Researcher: The target is ribonuclease P protein component 2 from Methanobrevibacter smithii: MKLKVLPPTLRKNNRYLALDIKVKSVISKDDLVNIVWNGCIRFFGENGTGNFSLWVMKFYELEKTDEYNHYQAILRCQREYVDEVRASLALIYKHNRKDISVSTIGLSGTIKACQKFIEK

The starting minibinder is: SSEYLKSLSEEELEALMLKGAKMKVEMNKNLSKYSFEEMIKIAEEYSELPQERLKKILIAVMKEAPKEEYERVEKADKEGGGGDDDDQ

The two are predicted to dock like this:
């Protein structure tokens, strides 16, 4: 066979969310992966969240303040589930008993476009 | 508190949830106007609300995102803008 055709689901376009994270603890990229995943599982379960194809593409540490540590990130998800992901993240308010705020500050179809929302 | 929330009618509870959802969306659009303390205060109010209902309202509010931004993103993808998916 000279040509292969991929299923439509394997060719779905991704979306990229620029996230602003303010939190009273130090977190790593792996911590953010867990924060995002658990935030979505709370409302959609493992099967629902598995469909979101979540992946933290970039993780940036910004200058902290006396009130919080400050991070930003680029999160990948499937195009069809952007609003579900945004809603799940908006309802996150604690991490390891410390205050956390996760805000979606940008939305794009490529990582390059998403980076314009990130402070450097 | 939970006592206050139990005293609300269904319509009053729905209005409170919608107000919270709209405030969260507004805060996402303009972080510079809101302190960390203010953002946490809203999140605490959210934690007292029926979460499955609040989620549905918030999704609906967020789905009203400007169509102009979505259209630009869709167009960029079709013109070959989606090649960065595996950049890690």
């Amino acid at each position: 066979m000279k040509l292969k055709v991929l299923p439509p689901t394997l060719r779905k376009n991704n979306r990229y969310l620029a996230l602003d994270i303010k939190v009273k603890s130090v977190i790593s990229k792996d911590d953010l992966v867990n924060i995002v995943w658990n935030g979505c599982i709370r409302f959609f379960g493992e099967n629902g969240t598995g469909n979101f194809s979540l992946w933290v593409m970039k993780f940036y540490e910004l200058e902290k303040t006396d009130e919080y540590n400050h991070y930003q990130a680029i999160l990948r998800c499937q195009r069809e589930y952007v609003d579900e992901v945004r809603a799940s993240l908006a309802l996150i308010y604690k991490h390891n008993r410390k205050d956390i705020s996760v805000s979606t500050i940008g939305l794009s179809g490529t990582i390059k476009a998403c980076q314009k929302f990130i402070e450097k | 508190s939970s006592e206050y929330l139990k005293s609300l009618s269904e319509e009053e509870l729905e209005a409170l949830m919608l107000k919270g959802a709209k405030m969260k969306v507004e805060m996402n659009k303009n972080l510079s106007k809101y302190s960390f303390e203010e953002m946490i205060k809203i999140a605490e109010e959210y934690s007292e609300l029926p979460q499955e209902r609040l989620k549905k309202i918030l999704i609906a509010v967020m789905k009203e995102a400007p169509k102009e931004e979505y259209e630009r993103v869709e167009k960029a993808d079709k013109e070959g803008g989606g090649g960065d998916d595996d950049d890690q």

Modeller: Every structure and effect here comes from computational prediction, not measurement.

Researcher: Binder E68, in helix 4, has no steady target contact. Should we expect E68P to improve the design?

Modeller: No, expect no meaningful change. The pose shifts, but proline only grazes target R86 and I105. The starting design remains our template, the best so far.

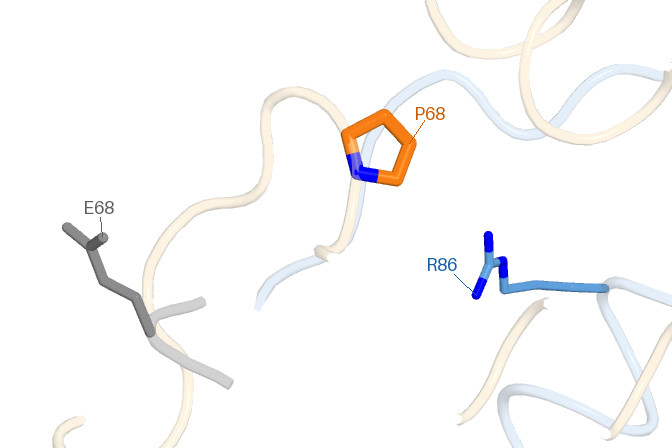
E68P beside target R86, with the old side chain gray, the new one orange and the target blue. Only one of the repeated predictions is pictured each time, with dashes for its possible hydrogen bonds; the text follows the consensus of the predictions, so the two can differ.

Researcher: Binder D77, also in helix 4, forms a salt bridge with target R15 and touches G109. Is predicted binding worse or better with D77E?

Modeller: Neither, so D77 stays. Glutamate pairs with target R15 and R79 but leaves G109. Either acid seems adequate here.

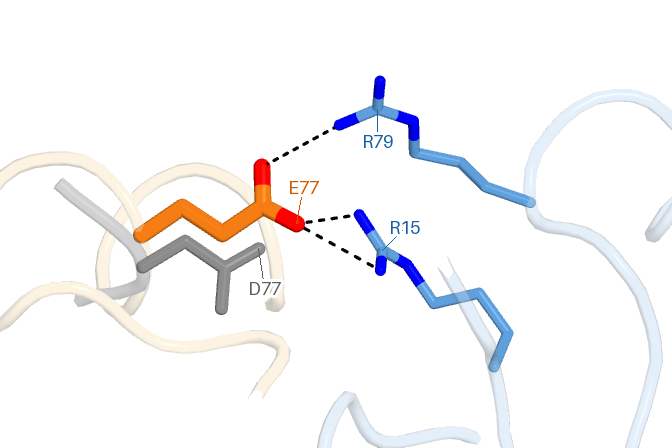
D77E with target R15 and R79.

Researcher: In helix 4, binder Q51 hydrogen-bonds to target R42 and touches F43, while binder K55 lies against target F43 and F44. The binder's tail residue D87 grazes target K58 and I111. Is predicted binding tighter, looser or the same with Q51D, K55I and D87W?

Modeller: Far looser, so all are dropped. D51 forms a salt bridge with target R42, I55 adds target A87, and W87 rests on target I111. The pose shifts, but these contacts don't explain the decline, and no single mutation can be blamed.

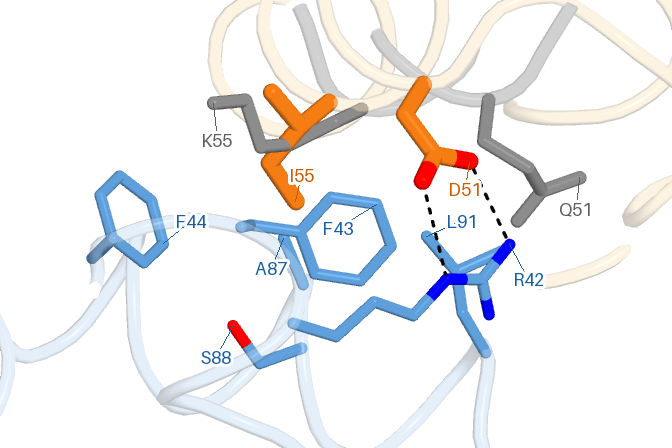
Q51D and K55I near target R42, F43, F44 and A87.

Researcher: Binder K24, in helix 2, rests on target A90. Would we expect an improvement from K24Y?

Modeller: No, expect much the same. Tyrosine also reaches target L91, but that extra nonpolar contact apparently adds little. The template stands.

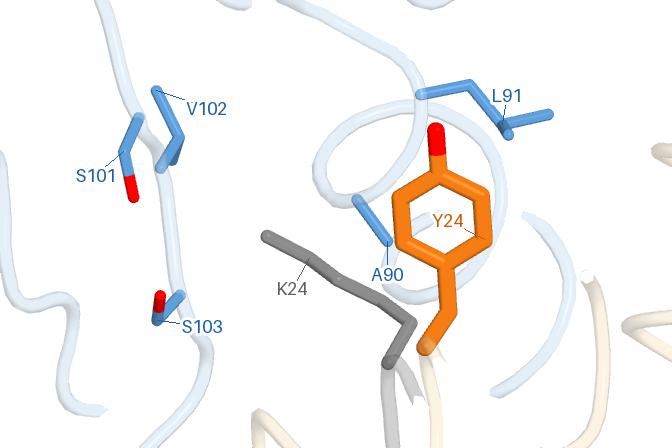
K24Y near target A90 and L91.

Researcher: Back to binder K55, against target F43 and F44. Does K55L alone make predicted binding worse or better?

Modeller: Better, and it enters the template. Leucine keeps both phenylalanine contacts and adds target A87 and L91. This hydrophobic patch probably suits a side chain with no charge to bury. Isoleucine is hydrophobic too, but it branches differently and came with other mutations.

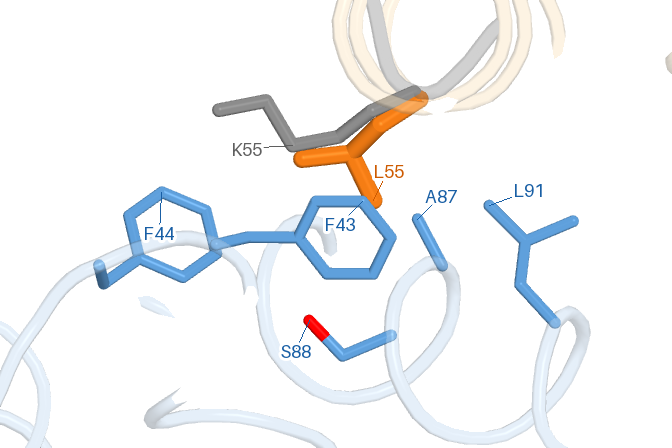
K55L among target F43, F44, A87 and L91.

Researcher: Binder K24 now hydrogen-bonds to target A90's backbone. Binder A76, in helix 4, has no steady contact, and the terminal Q88 brushes target M57 and I111. What is the predicted verdict on K24W, A76Y and Q88M: tighter, looser or the same?

Modeller: The same, so none is kept. W24 retains the backbone bond and touches target L91, Y76 hydrogen-bonds to target T110, and M88 meets target K29, M57 and K58. More contact need not make a better design.

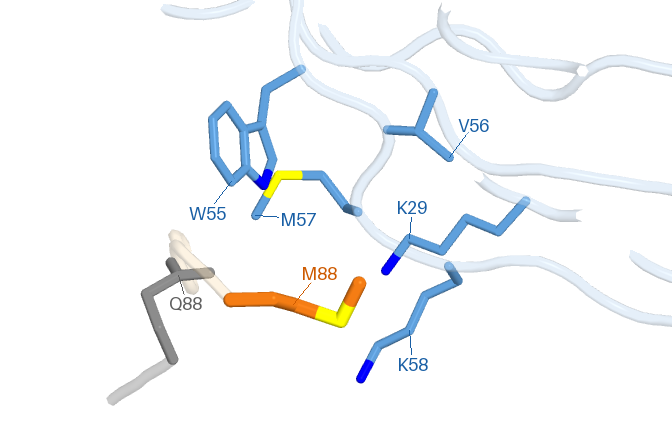
Q88M with target K29, M57 and K58.

Researcher: Binder N28, in helix 2, sits against target S103. If we introduce N28D, should we expect improvement?

Modeller: Yes, a slight one, and the template takes it. Aspartate gains a hydrogen bond to target S103, plausibly because carboxylate is a good acceptor. Binder K24 also moves its backbone bond from target A90 to V102.

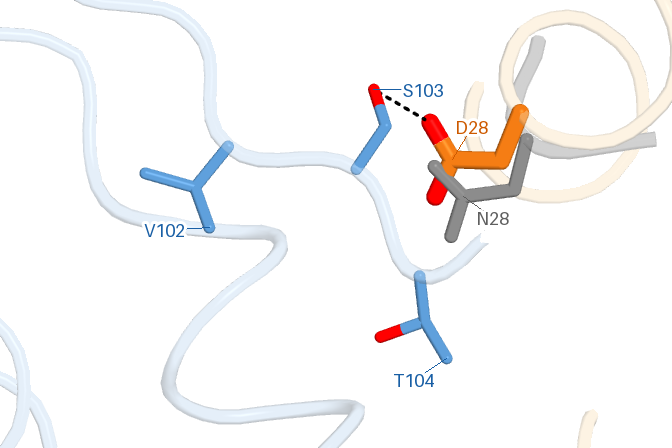
N28D beside target V102, S103 and T104.

Researcher: Binder E44, in helix 3, pairs with target K94 but lies near the like-charged D99. Is modelled binding worse or better with E44K?

Modeller: Neither, and E44 stays. Lysine pairs with target D99 and lies near K94, so the reversal probably just swaps attraction and repulsion.

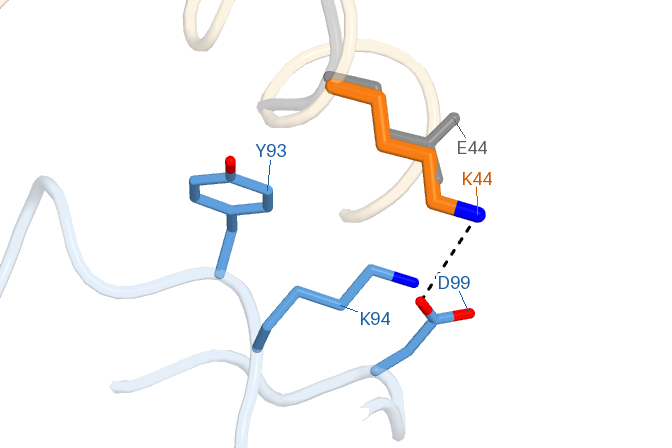
E44K with target Y93, K94 and D99.

Researcher: Binder K24 touches target A90 and bonds to V102's backbone. Binder A43, in helix 3, skims target Y93, and binder P66, in helix 4, has no steady partner. Do K24L, A43K and P66Y make predicted binding tighter, looser or the same?

Modeller: Tighter, and all three join the template. K43 hydrogen-bonds to target S101 and the backbones of A90, I92 and V102, while lying against Y93. Y66 rests on target R86, and L24 only grazes target A90 and L91. Lysine's ammonium group suits backbone carbonyls and may reach them better from position 43 than from 24, but this round isolates no mutation.

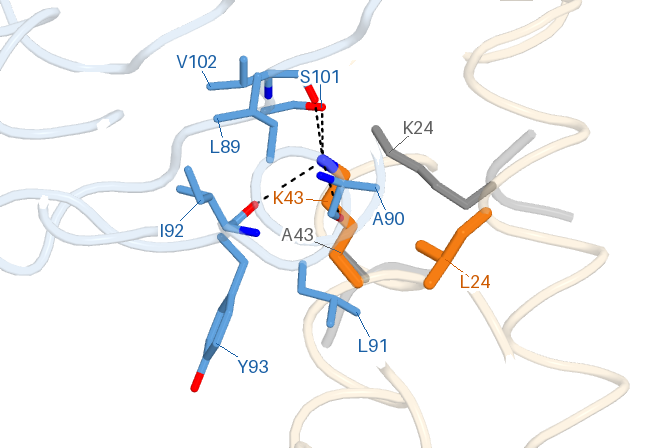
A43K and K24L near target A90, I92, Y93, S101 and V102.

Researcher: Binder L54, in helix 4, leans on target L91. Should we expect L54V to help?

Modeller: No, expect no real change, so L54 stays. The shorter valine scarcely reaches target L91, suggesting that this particular contact is dispensable.

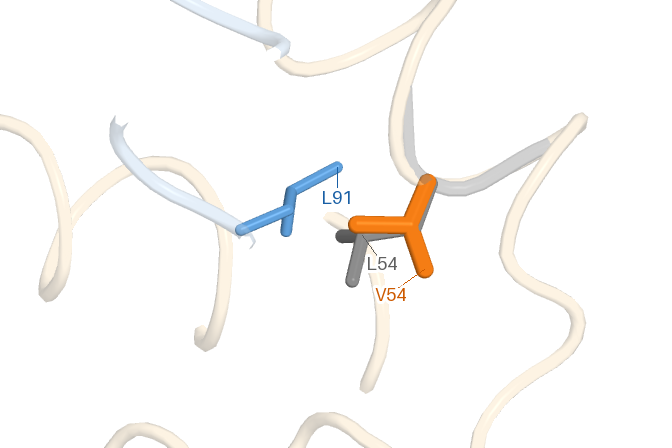
L54V beside target L91.

Researcher: Binder D28 hydrogen-bonds to target S103. Is predicted binding worse or better with D28L?

Modeller: Unchanged, and D28 stays. Leucine touches target S103 without the bond. That cautions against treating the bond as essential, at least in this template.

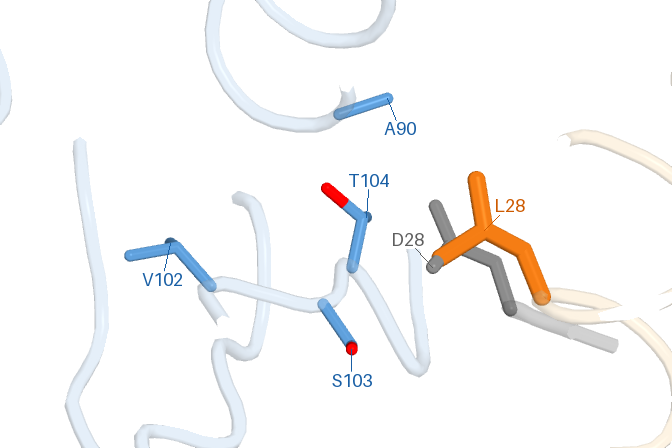
D28L near target V102, S103 and T104.

Researcher: Binder F36, in helix 3, contacts target K22, V23, K24, Y68 and D99. Binder K43 holds its hydrogen-bond network, and L55 covers the hydrophobic patch. Your predicted verdict on F36Y, K43Y and L55M: tighter, looser or the same?

Modeller: The same, leaving the template as it is. Y36 bonds to target D99's backbone. Y43 keeps target Y93 and S101 but lacks lysine's backbone bonds, and M55 covers the patch plus target S88. Each may be tolerated, or gains may offset losses.

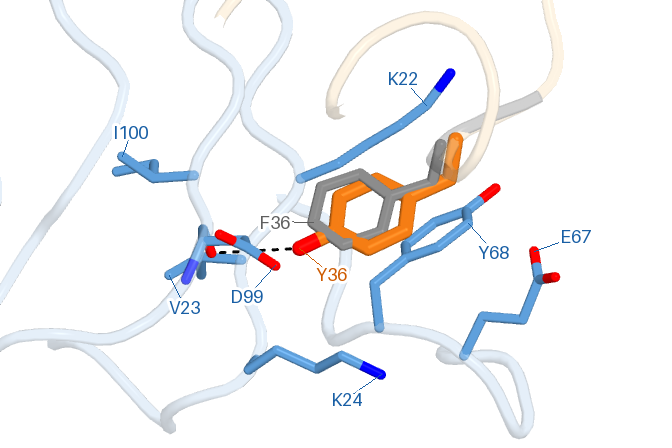
F36Y among target K22, K24, Y68 and D99.

Researcher: Binder M39, in helix 3, touches target K22. Is M39L expected to improve the binder?

Modeller: No, little change is expected, and M39 remains. Leucine touches target S101 instead, apparently an even trade.

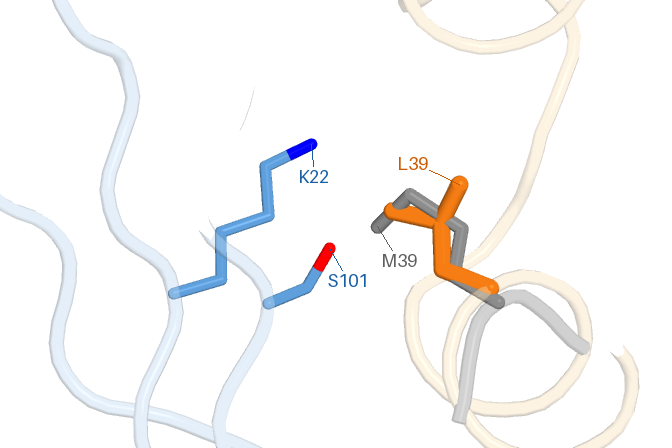
M39L with target K22 and S101.

Researcher: Binder Y70, in helix 4, contacts target V82 and L107 and hydrogen-bonds to D83. Is computed binding worse or better with Y70N?

Modeller: Neither, so Y70 stays. Asparagine merely brushes target L107. The ring may be dispensable, or new contacts from the binder's tail may compensate.

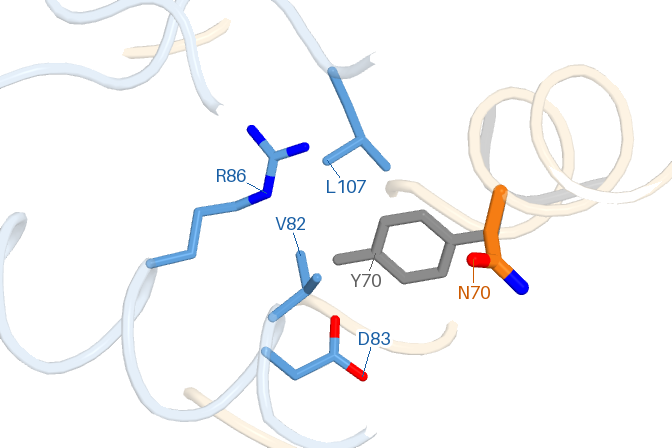
Y70N near target V82, D83 and L107.

Researcher: Which design is best overall?

Modeller: The template carrying K24L, N28D, A43K, K55L and P66Y, predicted to be far better than the start: SSEYLKSLSEEELEALMLKGAKMLVEMDKNLSKYSFEEMIKIKEEYSELPQERLLKILIAVMKEAYKEEYERVEKADKEGGGGDDDDQ

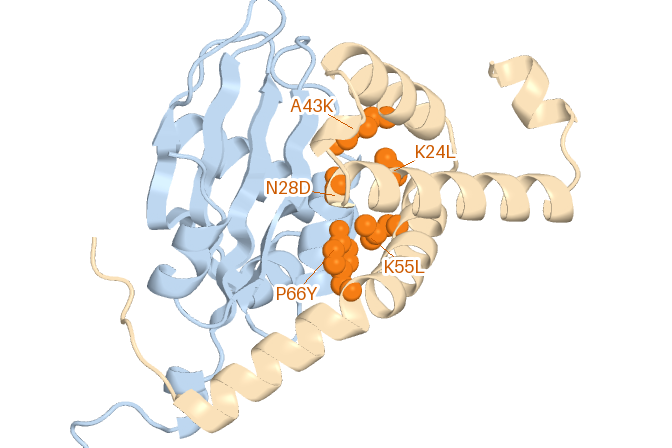
The final complex, with the target pale blue, the binder pale orange and the mutated side chains as orange spheres.

Researcher: What does this target want from a binder?

Modeller: The predictions most clearly favor leucine at binder position 55, against target F43, F44, A87 and L91, with methionine tolerated in combination. Binder L58 and M62 extend that nonpolar face, though neither is tested.

They also favor binder K43, L24 and Y66 as a set, placing a hydrogen-bond donor by the target backbone at A90, I92 and V102, and an aromatic ring on target R86. Aspartate at binder position 28 is slightly preferred to asparagine, but is replaceable. The modelled interface also keeps an aromatic at binder position 36, and acids at 74 and 77 facing target R15.

The predictions argue against combining Q51D, K55I and D87W. They show no benefit from reversing the charge between target K94 and D99, or from simply adding bulk at binder positions 24, 76 and 88.